Side-chain chemistry at a minibinder interface with a bacterial DUF4276 family protein

A surface rich in charged side chains poses a difficult chemical problem, because water already solvates it well and a binder must compensate for each polar group it covers. The site on this bacterial DUF4276 family protein was such a surface, mixing lysines and acidic residues with exposed backbone and some hydrocarbon. The starting minibinder approached it with two helices.

Target sequence: MILCEDQQQEVFIRHFLMKKGYTQRQMRIERCPSGKQAGEQFVREKYPAELKALRQRTAKAETALLVMIDADTGTVTEMAKRLDAICSEQGVAVRNQNDRAVLLIPRRNIETWVHFLDGEAVDETTAYSKLRYESDCKLGVKGLFEICSEGECPADFPDSLKVACLEYQRVK

Starting binder sequence: NETEEAAEAIEDIAVRIIRIFRRLKKRVRRRSGNSGAARRLIRLLNRIKRAILRIFRRILRRLD

A model of the two together, with the target as the first chain:
């Protein structure tokens, strides 16, 4: 299961999981069709139900939930806490170590990760330009899969991307 | 089909190239740390990698 704000986020996760070996039939996608603010709210509103559904499905099949949401002006930690708070408000137990729920949180936006993986120097406060074609992230994403699968990120990775690789270990 | 197989092969080559550049940058840092020469060489390696990936993306778009 994939929960994300926009098409660039969806394409990023889709190619990562396809490199892992998932087929399109094995991926269910919930994506917000509108702008970034509506996208963040969409993900926050859907997250508790998807986490609950993940726990119910785990009893019968090995499943995973991958969530991408930009921290924007906040921190990665603050966004993760907001997701926990929304769960608590709805009476859904917050995510624990045993949940196969992966939080992928770019600090500013996904374009930071995309440009970094292409070999550009980046920082986590600048808003980088969108790609002309979302699929142009494919090669960088496949390279990222190999790095995250080896378990150790190079020191020059953006901090949010290092955290994302650690999050991936939940479903590795 | 033949087109999908060709695209997968090209992608595999591109990923191997990314791996080579990652290993080259790791060796540079092991030998020279964060020296000015090391930083300049890493910037050059990154520029070369970007140029190569740009070519591969053009090829992949023509197969699509």
């Amino acid at each position: 299961m994939i929960l994300c704000e926009d098409q660039q986020q969806e394409v990023f996760i889709r190619h990562f999981l396809m490199k892992k070996g998932y087929t399109q039939r094995q991926m269910r996608i919930e994506r917000c069709p509108s702008g970034k603010q509506a996208g963040e709210q969409f993900v926050r509103e859907k997250y508790p139900a998807e986490l609950k559904a993940l726990r119910q499905r785990t009893a019968k099949a090995e499943t995973a939930l991958l969530v991408m949401i930009d921290a924007d002006t906040g921190t990665v930690t603050e966004m993760a806490k907001r997701l926990d708070a929304i769960c608590s408000e709805q009476g859904v137990a917050v995510r624990n170590q045993n949940d196969r729920a992966v939080l992928l949180i770019p600090r500013r936006n996904i374009e930071t990760w995309v440009h970094f993986l292409d070999g550009e120097a980046v920082d986590e406060t600048t808003a980088y330009s969108k790609l002309r074609y979302e699929s142009d992230c494919k090669l960088g994403v496949k390279g990222l899969f190999e790095i995250c699968s080896e378990g150790e990120c190079p020191a020059d990775f953006p901090d949010s991307l290092k955290v994302a690789c650690l999050e991936y270990q939940r479903v590795k | 089909n033949e087109t999908e197989e060709a695209a997968e092969a090209i992608e595999d080559i591109a990923v191997r190239i990314i791996r080579i550049f990652r290993r080259l940058k790791k060796r540079v840092r092991r030998r020279s740390g964060n020296s000015g020469a090391a930083r300049r060489l890493i910037r050059l390696l990154n520029r070369i990698k970007r140029a190569i990936l740009r070519i591969f993306r053009r090829i992949l778009r023509r197969l699509d």

All structures and binding changes came from computational prediction, and none was measured. Each step made one or more swaps in the template, the best binder design up to that point, and was compared with it.

The first step combined p.Glu11Val, p.Arg57Lys and p.Leu60Arg. Glu11 had formed salt bridges with target Lys138 and Lys142, Arg57 had paired with target Asp118, and Leu60 had rested against target Leu139. The variant was a far poorer predicted binder, with no reliable placement on the target. Lost salt bridges and a new charge beside Leu139 were both plausible causes.

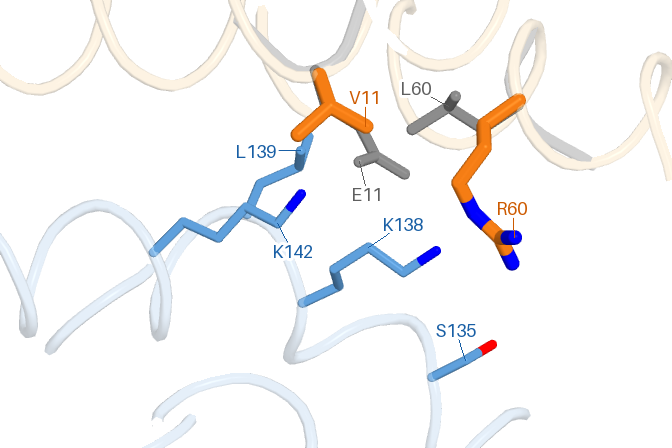
The swaps p.Glu11Val and p.Leu60Arg overlaid on the template pose, with old side chains gray, new ones orange and target residues, including Lys138, Leu139 and Lys142, blue. The close-ups each come from a single predicted structure, whose polar contacts are dashed; a bond that most other predictions lack is treated as absent in the text.

Next came p.Ile18Lys, p.Arg50His and p.Leu60Phe. Ile18 and Leu60 had both touched target Leu139, while Arg50 had lain along target Asp118, Gly119 and Glu120. These swaps were predicted to diminish binding greatly. No dependable complex emerged, perhaps partly because lysine brought a charge to a hydrophobic contact.

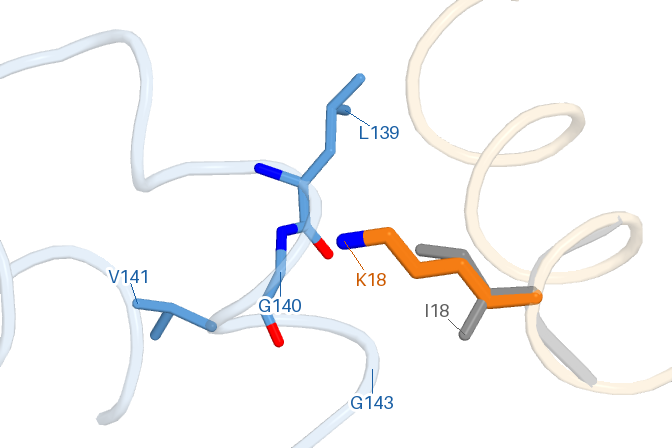
The swap p.Ile18Lys overlaid on the template pose, near target Leu139 and Gly143.

In the third step, p.Lys49Phe replaced a hydrogen-bond donor to the backbone of target Leu117, and p.Phe56Asn replaced a ring that grazed target Leu139. The result was a poorer predicted binder. Phe49 lay against target Asp118 and Gly119, and binder Ile18 moved from Leu139 to target Gly143. The new contacts apparently did not repay the losses.

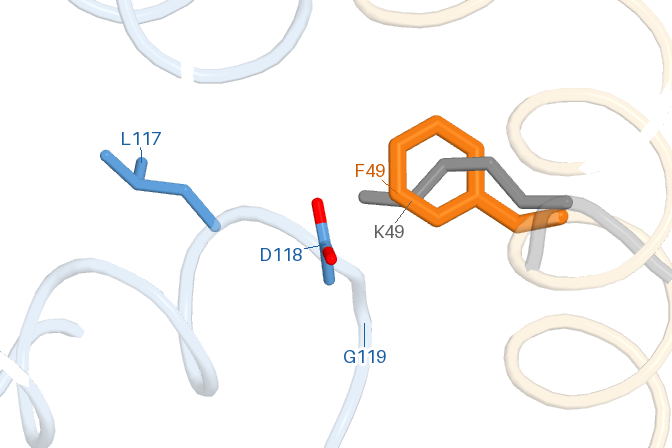
The swap p.Lys49Phe beside target Leu117, Asp118 and Gly119.

The pair p.Glu11Asn and p.Ala14Pro altered two residues touching target Leu139, of which Glu11 also paired with the neighboring lysines. Predicted binding diminished sharply, and the binder could not be placed with confidence. Asparagine removed a charge and proline probably distorted the first helix, but their effects could not be separated.

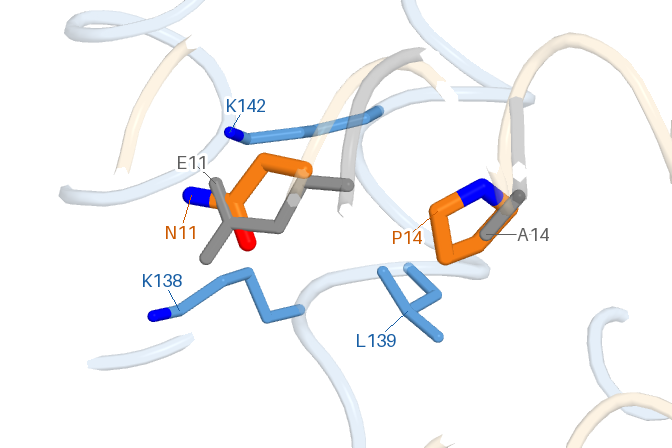
The swaps p.Glu11Asn and p.Ala14Pro overlaid on the template pose, near target Lys138, Leu139 and Lys142.

The fifth step, p.Ala14Glu with p.Ile18Leu and p.Leu53Gln, changed three nonpolar neighbors of target Leu139. It gave a much poorer predicted binder whose position was uncertain. Glutamate and glutamine are costly to strip of water, and a leucine partner presumably offered them little in return.

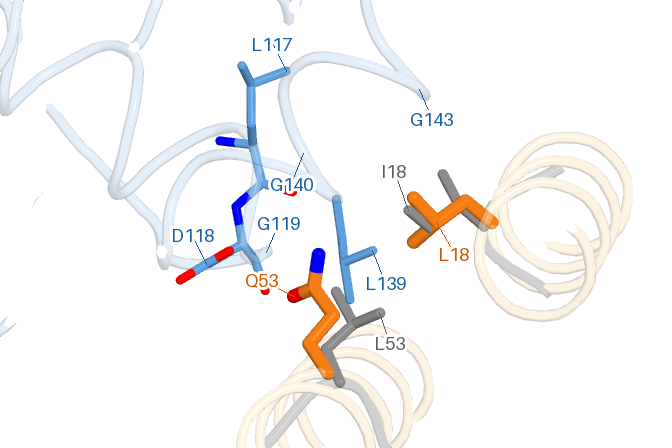
The swaps p.Ile18Leu and p.Leu53Gln overlaid on the template pose, near target Asp118 and Leu139.

The sixth step joined p.Arg54Ala to p.Arg57Tyr. Arg54 had lacked a steady partner, whereas Arg57 had paired with target Asp118 and touched target Asp136. The combination was predicted to boost binding and became the template. Tyr57 hydrogen-bonded to Asp118 and the backbone of Asp136 while lying against both residues and target Leu139. The binder also shifted, so that Glu8 and Glu11 paired with target Lys19 and Glu11 gave up its earlier salt bridges. Tyrosine's ring and hydroxyl seemed well matched to this partly nonpolar patch, although Ala54, still out of contact, may have helped by favoring the helix.

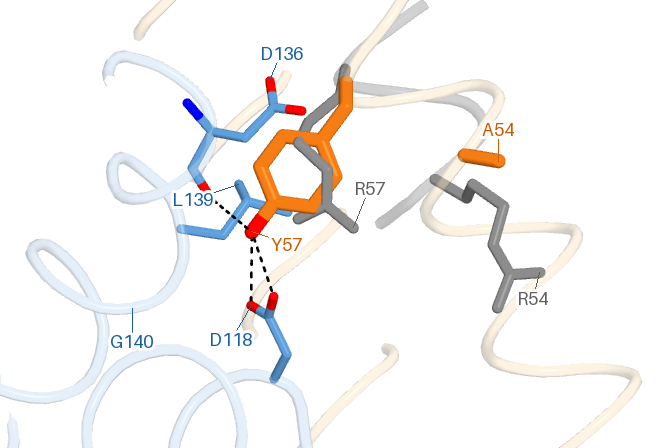
The swaps p.Arg57Tyr and p.Arg54Ala with target Asp118, Asp136 and Leu139.

The single swap p.Ala14Gly then removed a methyl group that had touched target Leu139. This made a better predicted binder and was carried forward. Gly14 only brushed Leu139, so the contacts did not explain the gain. Glycine usually destabilizes helices, but here it may have left more room for the leucine.

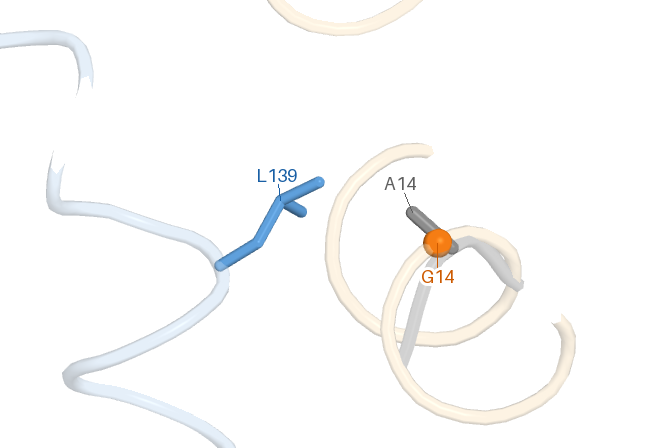
The swap p.Ala14Gly beside target Leu139.

In the eighth step, p.Lys49Arg replaced a lysine that by then hydrogen-bonded to the backbone of target Asp118 and Gly119 and paired with target Glu120. Predicted binding was essentially unchanged, and the template kept lysine. Arginine preserved the salt bridge and the bond to Asp118, suggesting that either cation could serve.

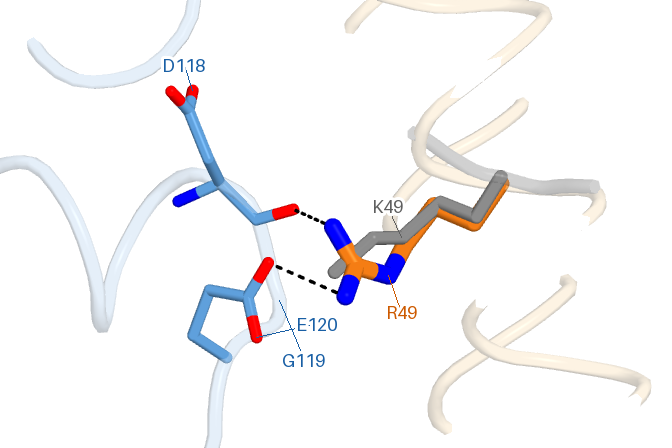
The swap p.Lys49Arg with target Asp118, Gly119 and Glu120.

The swaps p.Arg22Gln, p.Arg50Ile and p.Leu60Ser followed. On the target, Arg22 had bonded to the backbone of Phe116, Arg50 had paired with Glu120, and Leu60 had met Leu139. The variant was a far poorer predicted binder and found no convincing orientation, possibly because a salt bridge and a hydrophobic contact were surrendered together.

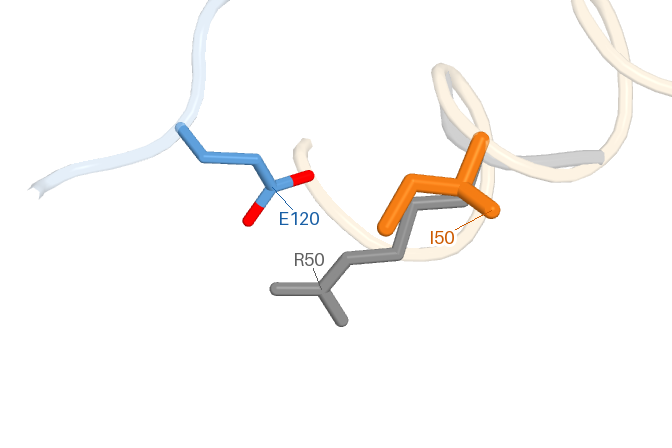
The swap p.Arg50Ile overlaid on the template pose, near target Glu120.

The tenth step comprised p.Ile10Leu, p.Leu53Arg and p.Arg61Leu. Ile10 had skimmed target Leu139, Leu53 had leaned on target Asp118, and Arg61 had engaged target Tyr133 and Asp136. Together the swaps were predicted to diminish binding severely, leaving no trustworthy arrangement. Crowding by Arg53 or loss of the salt bridge from Arg61 to Asp136 could have contributed.

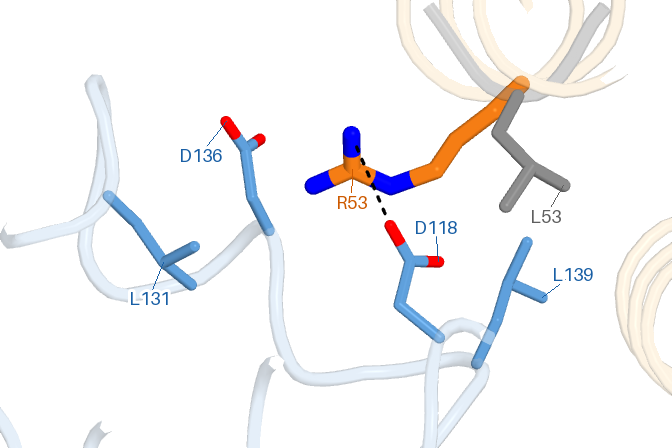
The swap p.Leu53Arg with target Asp118, Leu131, Asp136 and Leu139.

The next step combined p.Asp12Thr, p.Arg22Asn and p.Lys49Arg. Asp12 had paired with target Lys142 but sat near the like charge of target Glu146; Arg22 and Lys49 had bonded to the target backbone. A better predicted binder resulted, and all three swaps entered the template. Thr12 and Asn22 made only glancing contact with target Lys142 and Gly119, respectively, while Arg49 engaged target Asp118, Gly119 and Glu120. Since p.Lys49Arg alone had been neutral, the gain probably involved the other swaps, perhaps through relief of the repulsion from Glu146.

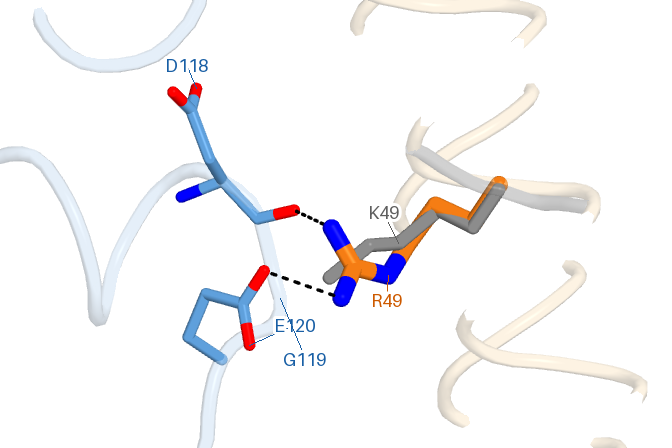
The swap p.Lys49Arg beside target Asp118, Gly119 and Glu120.

The twelfth step introduced p.Lys25Glu, p.Lys26Ala and p.Phe56Met. Lys25 had bonded to the backbone of target Gly119, Lys26 had paired with target Asp156, and Phe56 had grazed target Leu139. The set was predicted to diminish binding. None of the new residues held a steady contact, binder Val15 and Ile18 lost Leu139, and Arg49 lost its salt bridge. The lysines may therefore have helped seat the wider interface.

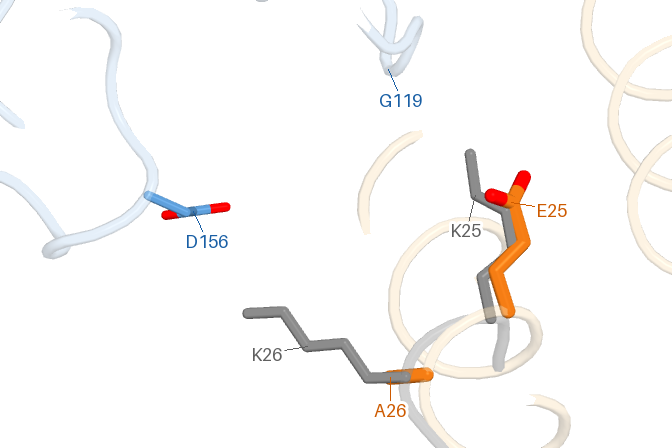
The swaps p.Lys25Glu and p.Lys26Ala with target Gly119 and Asp156.

With p.Glu11Asp, a side chain that paired with target Lys19 and lay against target Leu139 and Lys142 was shortened by one methylene. The variant was a poorer predicted binder. Asp11 kept the salt bridge and the contact with Lys142 but no longer reached Leu139, implying that length mattered even with the charge preserved.

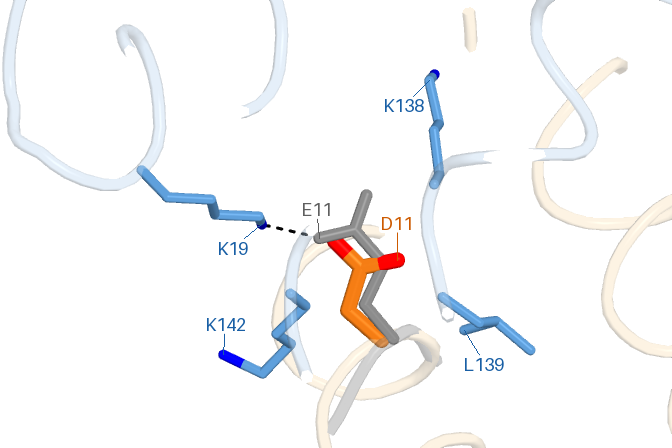
The swap p.Glu11Asp with target Lys19, Leu139 and Lys142.

The fourteenth step paired p.Arg50Pro with p.Tyr57Ala. Arg50 had formed a salt bridge with target Glu120, and Tyr57 had spanned target Asp118, Asp136 and Leu139. Predicted binding diminished greatly. Pro50 had no steady partner and Ala57 touched only Asp136. The missing tyrosine, the lost charge and proline's strain on the helix could each have been responsible.

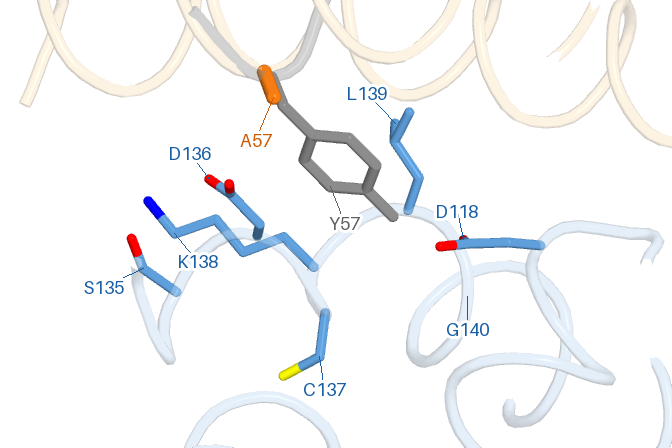
The swap p.Tyr57Ala with target Asp118, Asp136 and Leu139.

The swap p.Glu11Val was then made alone, again replacing the glutamate that met target Lys19, Leu139 and Lys142. It was predicted to diminish binding. Valine still touched Leu139 and Lys142 but could not pair with Lys19, and binder Leu60 lost contact with Leu139. Taken with the aspartate variant, this suggested that the position needed both charge and reach.

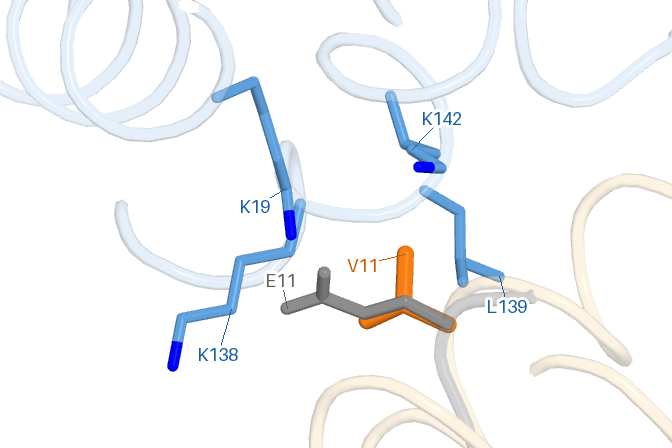
The swap p.Glu11Val with target Lys19, Leu139 and Lys142.

The sixteenth step made p.Glu8Pro, p.Glu11Tyr and p.Arg61His. Both glutamates had engaged target Lys19 and Lys142, while Arg61 had touched target Tyr133 and paired with target Asp136. This was a much poorer predicted binder, without a credible bound geometry. Removing charged partners from both helices was a likely cause, possibly compounded by proline.

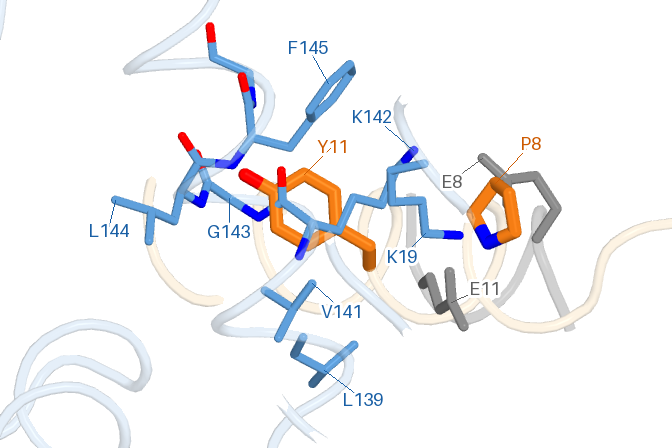
The swaps p.Glu11Tyr and p.Glu8Pro overlaid on the template pose, near target Lys19, Leu139 and Lys142.

The swaps p.Arg50Phe and p.Asp64Pro replaced the salt-bridge partners of target Glu120 and Lys138, respectively. They were predicted to diminish binding steeply, and the binder's placement was unresolved. Neither new residue could complement a charge, which probably mattered, although the share of each remained unknown.

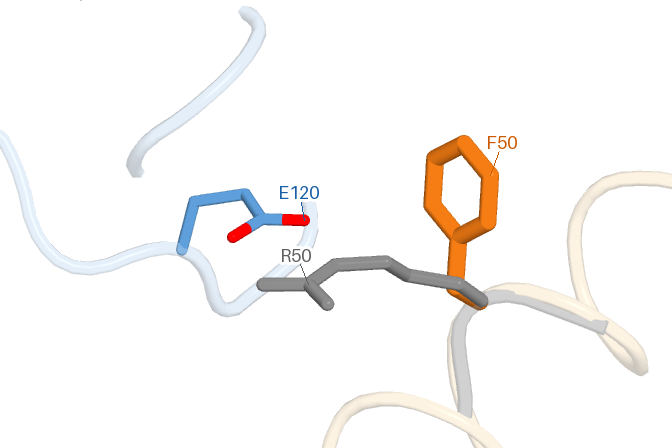
The swap p.Arg50Phe overlaid on the template pose, near target Glu120.

The best design overall came from the eleventh step and was a far better predicted binder than the start, with a confidently modelled interface. It carried p.Asp12Thr, p.Ala14Gly, p.Arg22Asn, p.Lys49Arg, p.Arg54Ala and p.Arg57Tyr.

Final binder sequence: NETEEAAEAIETIGVRIIRIFNRLKKRVRRRSGNSGAARRLIRLLNRIRRAILAIFYRILRRLD

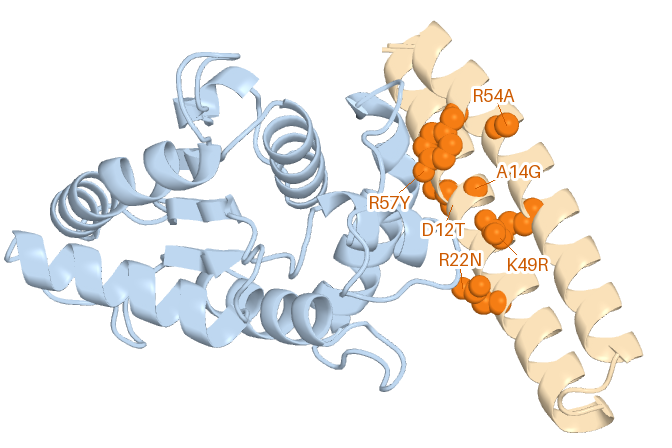
The whole final complex, with the target pale blue, the binder pale orange and side chains that differ from the start as orange spheres.

The predictions favored a binder that surrounded target Leu139 with nonpolar side chains at positions 15, 18 and 60, with glycine preferred to alanine at 14. Binder Leu53 covered target Asp118, and Tyr57 linked that acidic patch to Leu139 through packing and hydrogen bonds. Around this center, the favored design matched charges. Binder Glu8 and Glu11 faced target Lys19 and Lys142, with glutamate preferred to aspartate or valine at 11, and binder Asp64 met target Lys138. Lysine or arginine at 49 and arginine at 50 faced target Glu120, while binder Arg19, Lys26 and Arg61 paired with target Glu146, Asp156 and Asp136, respectively. Less certainly, because the evidence came from combined swaps, the predictions disfavored polar replacements for the nonpolar residues around Leu139, an acid near target Glu146, removal of the outer salt bridges of the best design, and proline within either helix.